The target, 4-oxalocrotonate tautomerase: MDGLDKPGHDDSNREKTMPEITVSMAEGRTDEQKAGMMRDITQALVKNLGVDADAVVIQINEAPLRHKMKGGKTFVERAAAAKK

The starting design, a 77-residue minibinder: SEEEIFLKALPDVLPIALELVRQKRPKTKAAPLSEQDVVVHIHEETDKSNGRRIVVSVSFKDADDDGDEITVRIQLN

Computed backbone of the complex, before any changes:
Amino acid sequence: MDGLDKPGHDDSNREKTMPEITVSMAEGRTDEQKAGMMRDITQALVKNLGVDADAVVIQINEAPLRHKMKGGKTFVERAAAAKK
Amino acid sequence: SEEEIFLKALPDVLPIALELVRQKRPKTKAAPLSEQDVVVHIHEETDKSNGRRIVVSVSFKDADDDGDEITVRIQLN
């Protein structure tokens, strides 16, 4: 019916070359900032590696500030100290 | 190989990570970040599950601010 073409070529060849990116950060950035960052990383990989944009998978891992620690203090504690 | 990927992608990935770090600073500190303000670690990680990753981590050097750390892990199979 709509045999425009064989999209996907599901023999899994593209999965073998799919870059997977994980970005870890503390919470607090806006959705626009995060989406923009993911688009920029996608473009960088398309440009520099020649991969299809659809092959680039990005996941952001955010931690609540209460769940990130440096030097024995959470980032909530560190931010409170910096306000002084 | 992974080294070639690192060399090709790094010039464009690093500024993205730096911008993420800058975004969390108050606008009253509008000065551009310089290399002296941050710590950048770049290395390969290898695990036994068939994964090699290039890791770019960026954080502030300023111990008093200890800003946000950004880690970008890029895995190609």

The site offered a target strand, Glu20 to Ala26, a helix face running from Gln33 to Leu49, and a loop carrying Arg29. The binder's third strand paired with the target strand, its first helix lay against the target helix, and its loop residue Asp68 formed a salt bridge with Arg29. Every structure and binding effect described here was computed, and none was measured.

## Mutant 1

K8W with D66I left predicted binding about the same. Binder Trp8, like the lysine before it, only grazed the target, while loop residue Ile66 settled against target Phe75, Arg78 and Ala79. The binder shifted and lost helix contacts with target Ala44, Lys47 and Leu49, perhaps cancelling that gain. The starting sequence remained the working design.

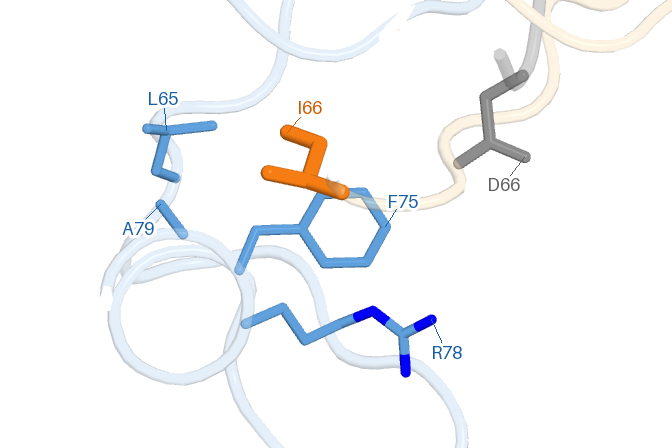
D66I near target Leu65, Phe75, Arg78 and Ala79, with the old binder overlaid on the new pose, the old side chain gray, the new one orange and target residues blue. Dashes in these pictures mark polar contacts in a single prediction; a bond that most other predictions lack is treated as absent in the text.

## Mutant 2

D66P with E69P was strongly disfavored by the calculation. Both original loop residues had made only marginal contact, yet the mutant could not be placed reliably. Two prolines may have restricted the backbone leading into the binder's pairing strand.

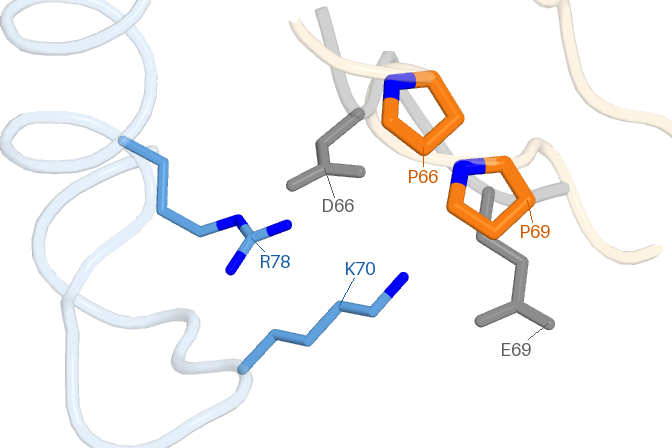
D66P and E69P with target Lys70 and Arg78.

## Mutant 3

E2F with A9L was predicted to strengthen binding, and this became the working design. Binder position 2 made no consistent contact as either residue. In the first helix, Ala9 had scarcely reached the target, whereas Leu9 packed against target Leu45, Asn48 and Leu49. Covering this largely hydrophobic patch was the likelier benefit, although neither replacement was tested alone.

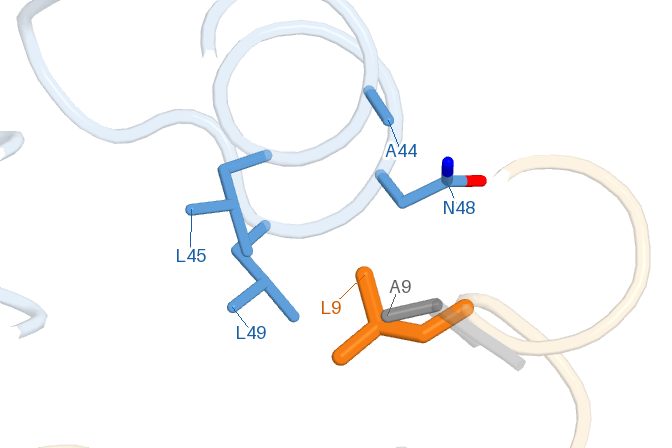
A9L beside target Ala44, Leu45, Asn48 and Leu49.

## Mutant 4

With I16A and K24E, the modelled interaction got much weaker. Binder Ile16 had rested on target Asp40 and Ile41, but alanine reached only Asp40. Binder Glu24 formed a salt bridge with target Arg29, giving up the lysine's packing there and its hydrogen bond to the target Glu27 backbone. Complementary charge apparently could not offset these losses.

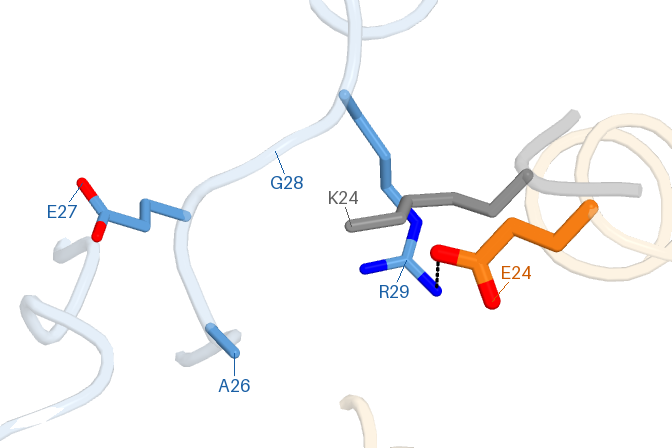
K24E beside target Ala26, Glu27, Gly28 and Arg29.

## Mutant 5

I16A with N77Q was predicted to diminish binding. Binder Ala16 now merely brushed target Met37, Asp40 and Ile41, while the terminal position 77 was peripheral before and after. Lost hydrophobic bulk at position 16, shared with the previous mutant, was the more plausible cause.

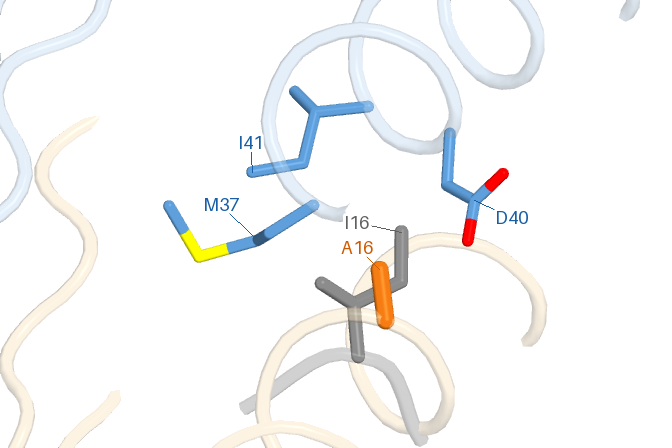
I16A facing target Met37, Asp40 and Ile41.

## Mutant 6

K8Y with L20Y was predicted to weaken binding sharply, and no dependable complex emerged. Binder Lys8 had leaned on target Asn48. Leu20, further along the helix, had nestled among target Met25, Arg29 and Met37, a space that may have suited a large, hydroxyl-bearing ring poorly.

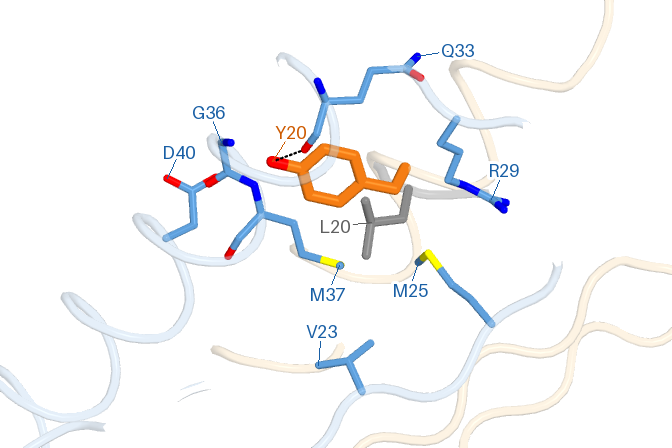
L20Y among target Val23, Met25, Arg29, Gln33 and Met37.

## Mutant 7

The calculation heavily disfavored D12G with L20A, leaving the binder's placement uncertain. Glycine removed the binder carboxylate that had paired with target Lys47 and hydrogen-bonded to Asn48, and it may also have loosened the helix. Alanine at position 20 offered little to cover the target's methionines. Either loss could have been responsible.

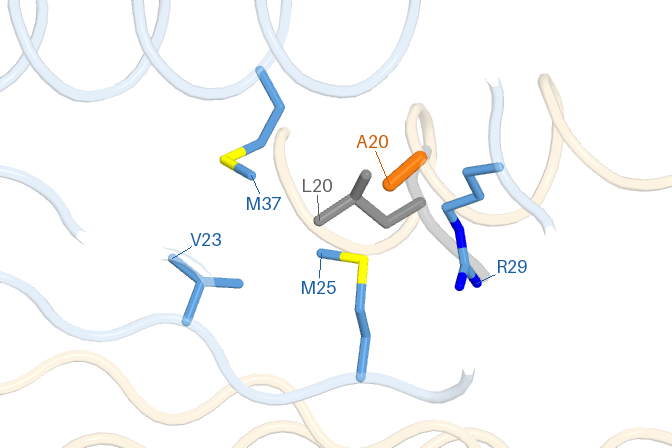
L20A overlaid on the earlier pose, with target Val23, Met25, Arg29 and Met37.

## Mutant 8

The modelled interaction got weaker with Q23L and Q75Y. Binder Gln23 had packed against target Gln33, whereas leucine met the charged Asp40, arguably a poorer partner. On the binder strand, Tyr75 kept the backbone pairing with target Glu20 and added packing. Binder Gly67 lost its hydrogen bond to target Lys68, but other contacts appeared, leaving the cause unclear.

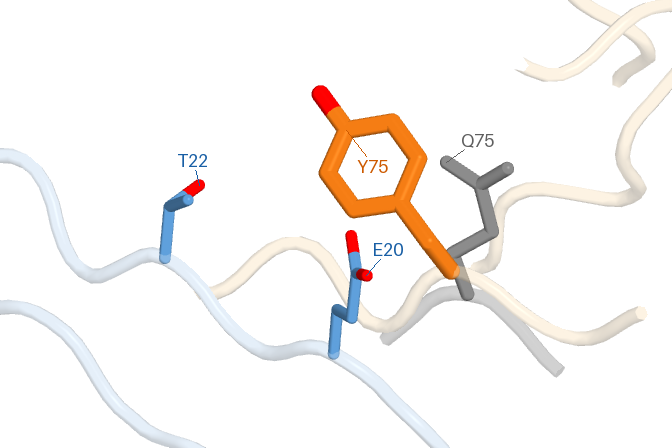
Q75Y beside target Glu20 and Thr22.

## Mutant 9

L9W with Q75D was predicted to diminish binding greatly. Binder Trp9 lost the leucine's hold on target Leu45, Asn48 and Leu49, perhaps through excess bulk. The pose shifted, and binder Leu20 parted from target Arg29. Binder Asp75 retained its backbone pairing but put a negative charge near target Glu20, another possible cost.

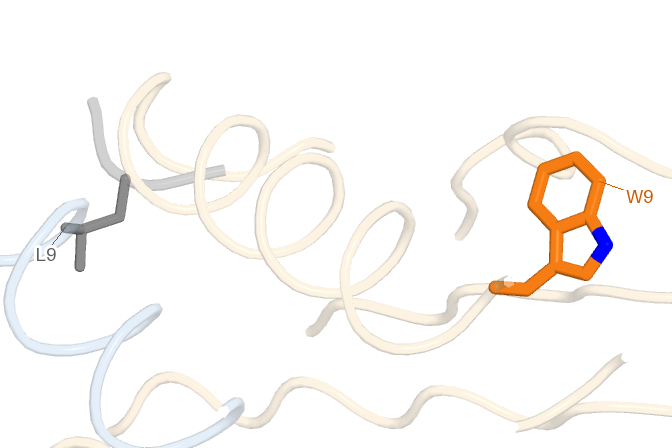
L9W with the old binder overlaid on the new pose and no target residue close enough to draw.

## Mutant 10

D68G with N77K was disfavored by the calculation. Binder Lys77 gained a salt bridge with target Glu20. Glycine, however, gave up Asp68's salt bridge with target Arg29 and its packing and hydrogen bond at Ala26. That loop anchor seemed to be worth more than an ion pair at the chain's end.

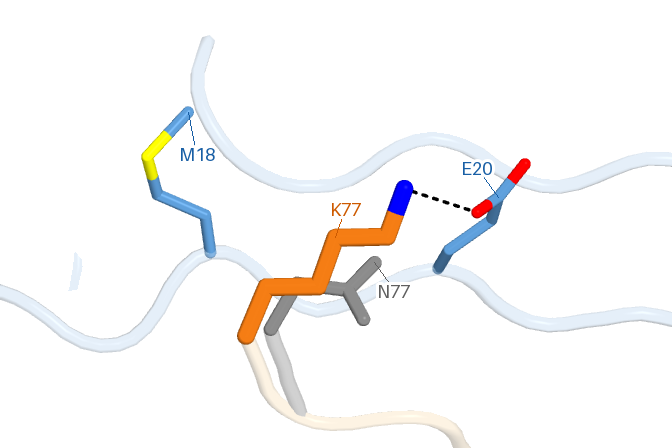
N77K near target Met18 and Glu20.

## Mutant 11

L9F with D65I was predicted to weaken binding. Like tryptophan, phenylalanine at binder position 9 found no stable contact. Binder Ile65 traded a salt bridge with target Lys70 for packing on target Leu65 and Phe75. The binder moved, separating its Asp12 from target Lys47 and Asn48. As in the first mutant, new loop packing came with lost helix contacts.

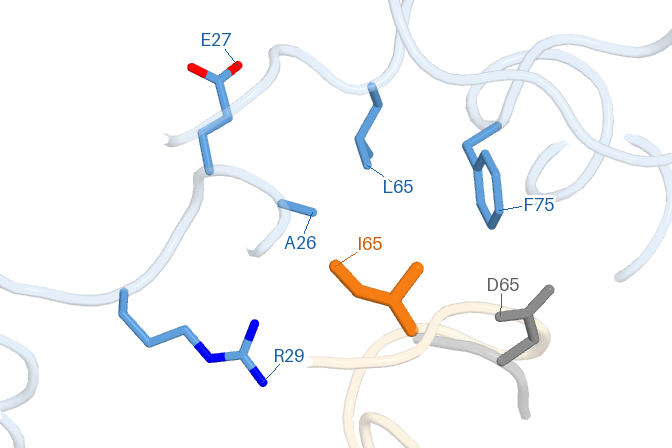
D65I with target Ala26, Glu27, Arg29, Leu65 and Phe75, the old binder overlaid on the new pose.

## Mutant 12

Q23H with I74S made the modelled interaction far weaker, with no trustworthy binding arrangement. Binder Gln23 had contacted target Gln33, and Ile74 had packed on target Ile21. A small polar serine probably left that hydrophobic strand surface poorly covered, though the histidine may have contributed.

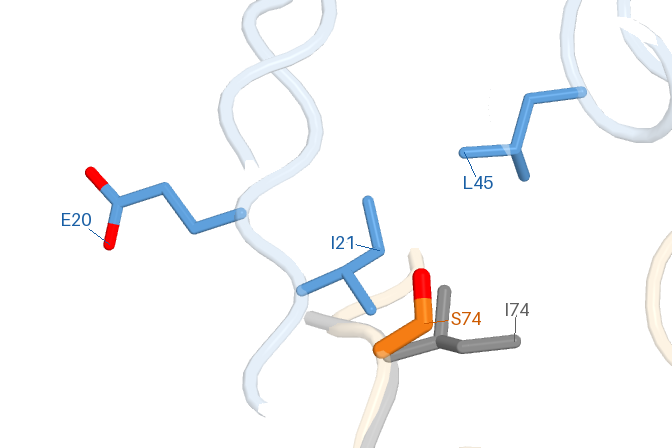
I74S overlaid on the earlier pose, with target Glu20, Ile21 and Leu45.

## Mutant 13

I5A with Q75L was predicted to boost binding, and the working design took on both. Binder position 5 only skimmed target Leu49 with either side chain. Binder Leu75 preserved the backbone pairing with target Glu20 and added packing, plausibly along the glutamate's nonpolar stem. Tyrosine had also packed there in a disfavored mutant, so that contact alone did not explain the gain.

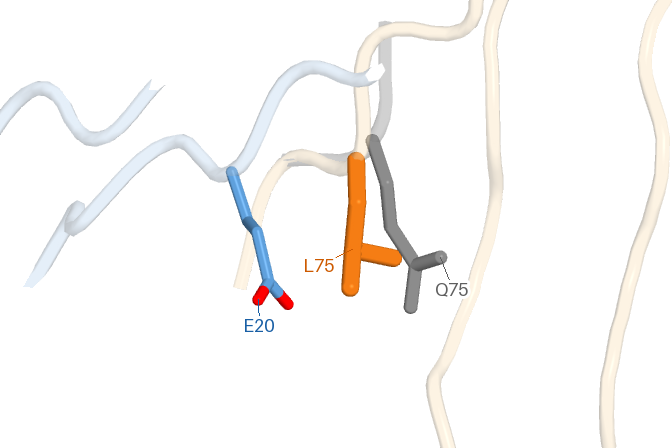
Q75L beside target Glu20.

## Mutant 14

L20F with S59V was strongly disfavored by the calculation. Binder position 59, on the second strand, had no lasting target contact either way. Phe20 extended the leucine's packing to target Gln33 and Lys34 but lost its backbone hydrogen bond to target Arg29. Binder Lys24 also released target Glu27, suggesting that the ring disturbed its neighbors.

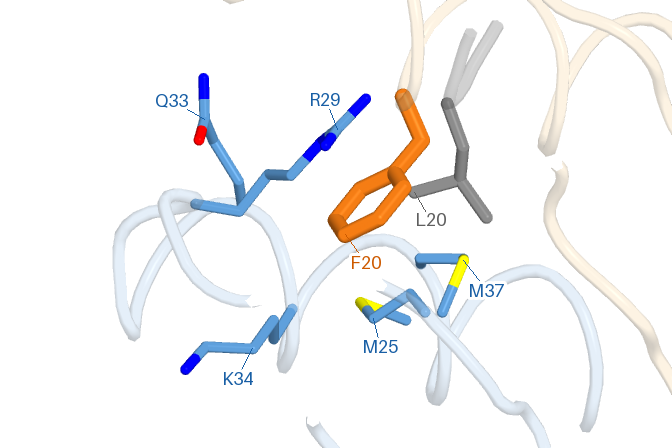
L20F among target Met25, Arg29, Gln33, Lys34 and Met37.

## Mutant 15

Predicted binding weakened greatly with K24P and T71K. Binder Lys71 maintained the threonine's backbone pairing with target Ser24. Pro24 made a backbone hydrogen bond to target Gln33 but lost the lysine's contacts with target Glu27 and Arg29. Proline may have distorted the helix end, as binder Arg25 now pressed against the similarly charged Arg29.

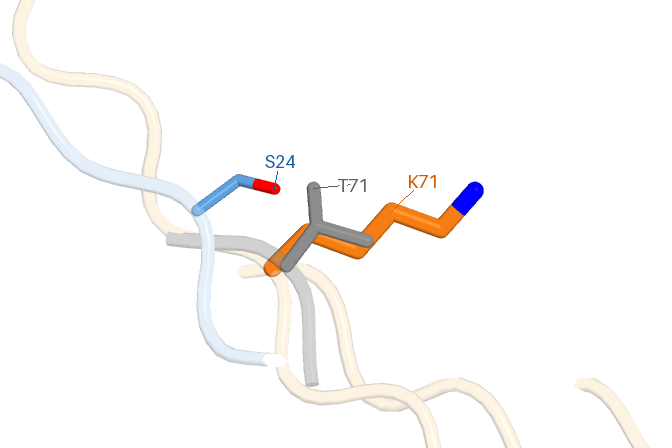
T71K opposite target Ser24.

## Mutant 16

L20F with G67D was predicted to diminish binding. Binder Phe20 again spread toward target Gln33 and Lys34, and Lys24 again lost target Glu27. In the binder loop, Asp67 packed on target Phe75 in place of glycine's hydrogen bond to target Lys68, while Asp68 lost target Ala26. Either replacement could have unsettled this region.

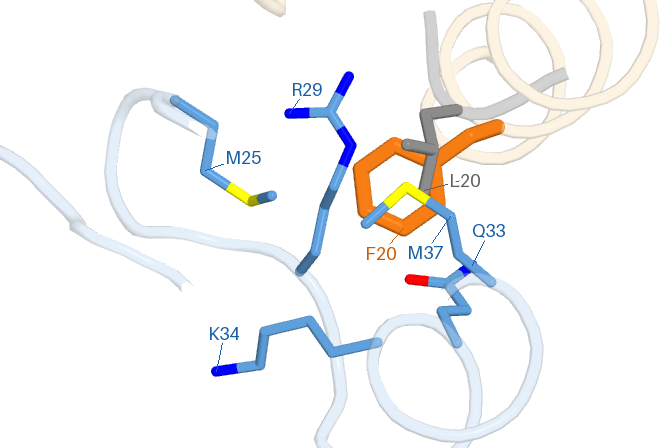
L20F with target Met25, Arg29, Gln33, Lys34 and Met37.

## The resulting design

The best design carried E2F, I5A, A9L and Q75L. It was predicted to bind far more strongly than the start, with a confidently modelled interface.

Its sequence: SFEEAFLKLLPDVLPIALELVRQKRPKTKAAPLSEQDVVVHIHEETDKSNGRRIVVSVSFKDADDDGDEITVRILLN

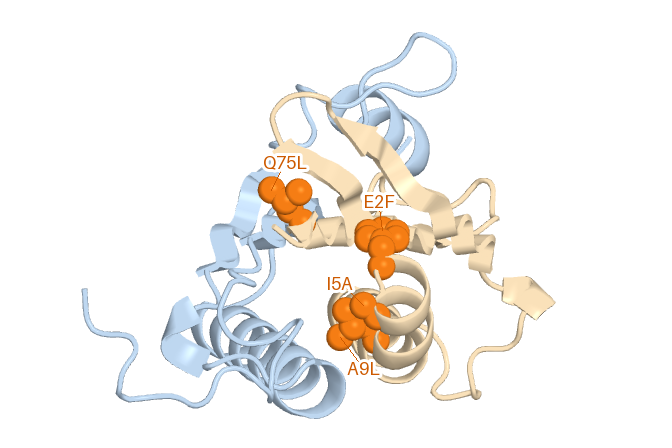
The whole final complex, with the target pale blue, the binder pale orange and side chains that differ from the start as orange spheres.

Because replacements came in pairs, individual preferences remained inferences. The predictions favored aliphatic side chains along the binder's first helix: Leu9 against target Leu45 and Leu49, Ile16 against Ile41, and Leu20 between Met25 and Met37. They also favored a binder strand paired with the target's backbone, with Ile70, Val72 and Ile74 covering target Met25, Val23 and Ile21, and Leu75 beside target Glu20.

Around this core, the favored design kept polar anchors: binder Asp12 at target Lys47 and Asn48, Gln23 at Gln33, Lys24 at Glu27, Asp65 at Lys70, and Asp68 at Ala26 and Arg29. The predictions argued against aromatic rings at binder positions 9 and 20, small side chains at 16, 20 and 74, prolines at the helix end or in the loop, and new contacts gained at the expense of these anchors.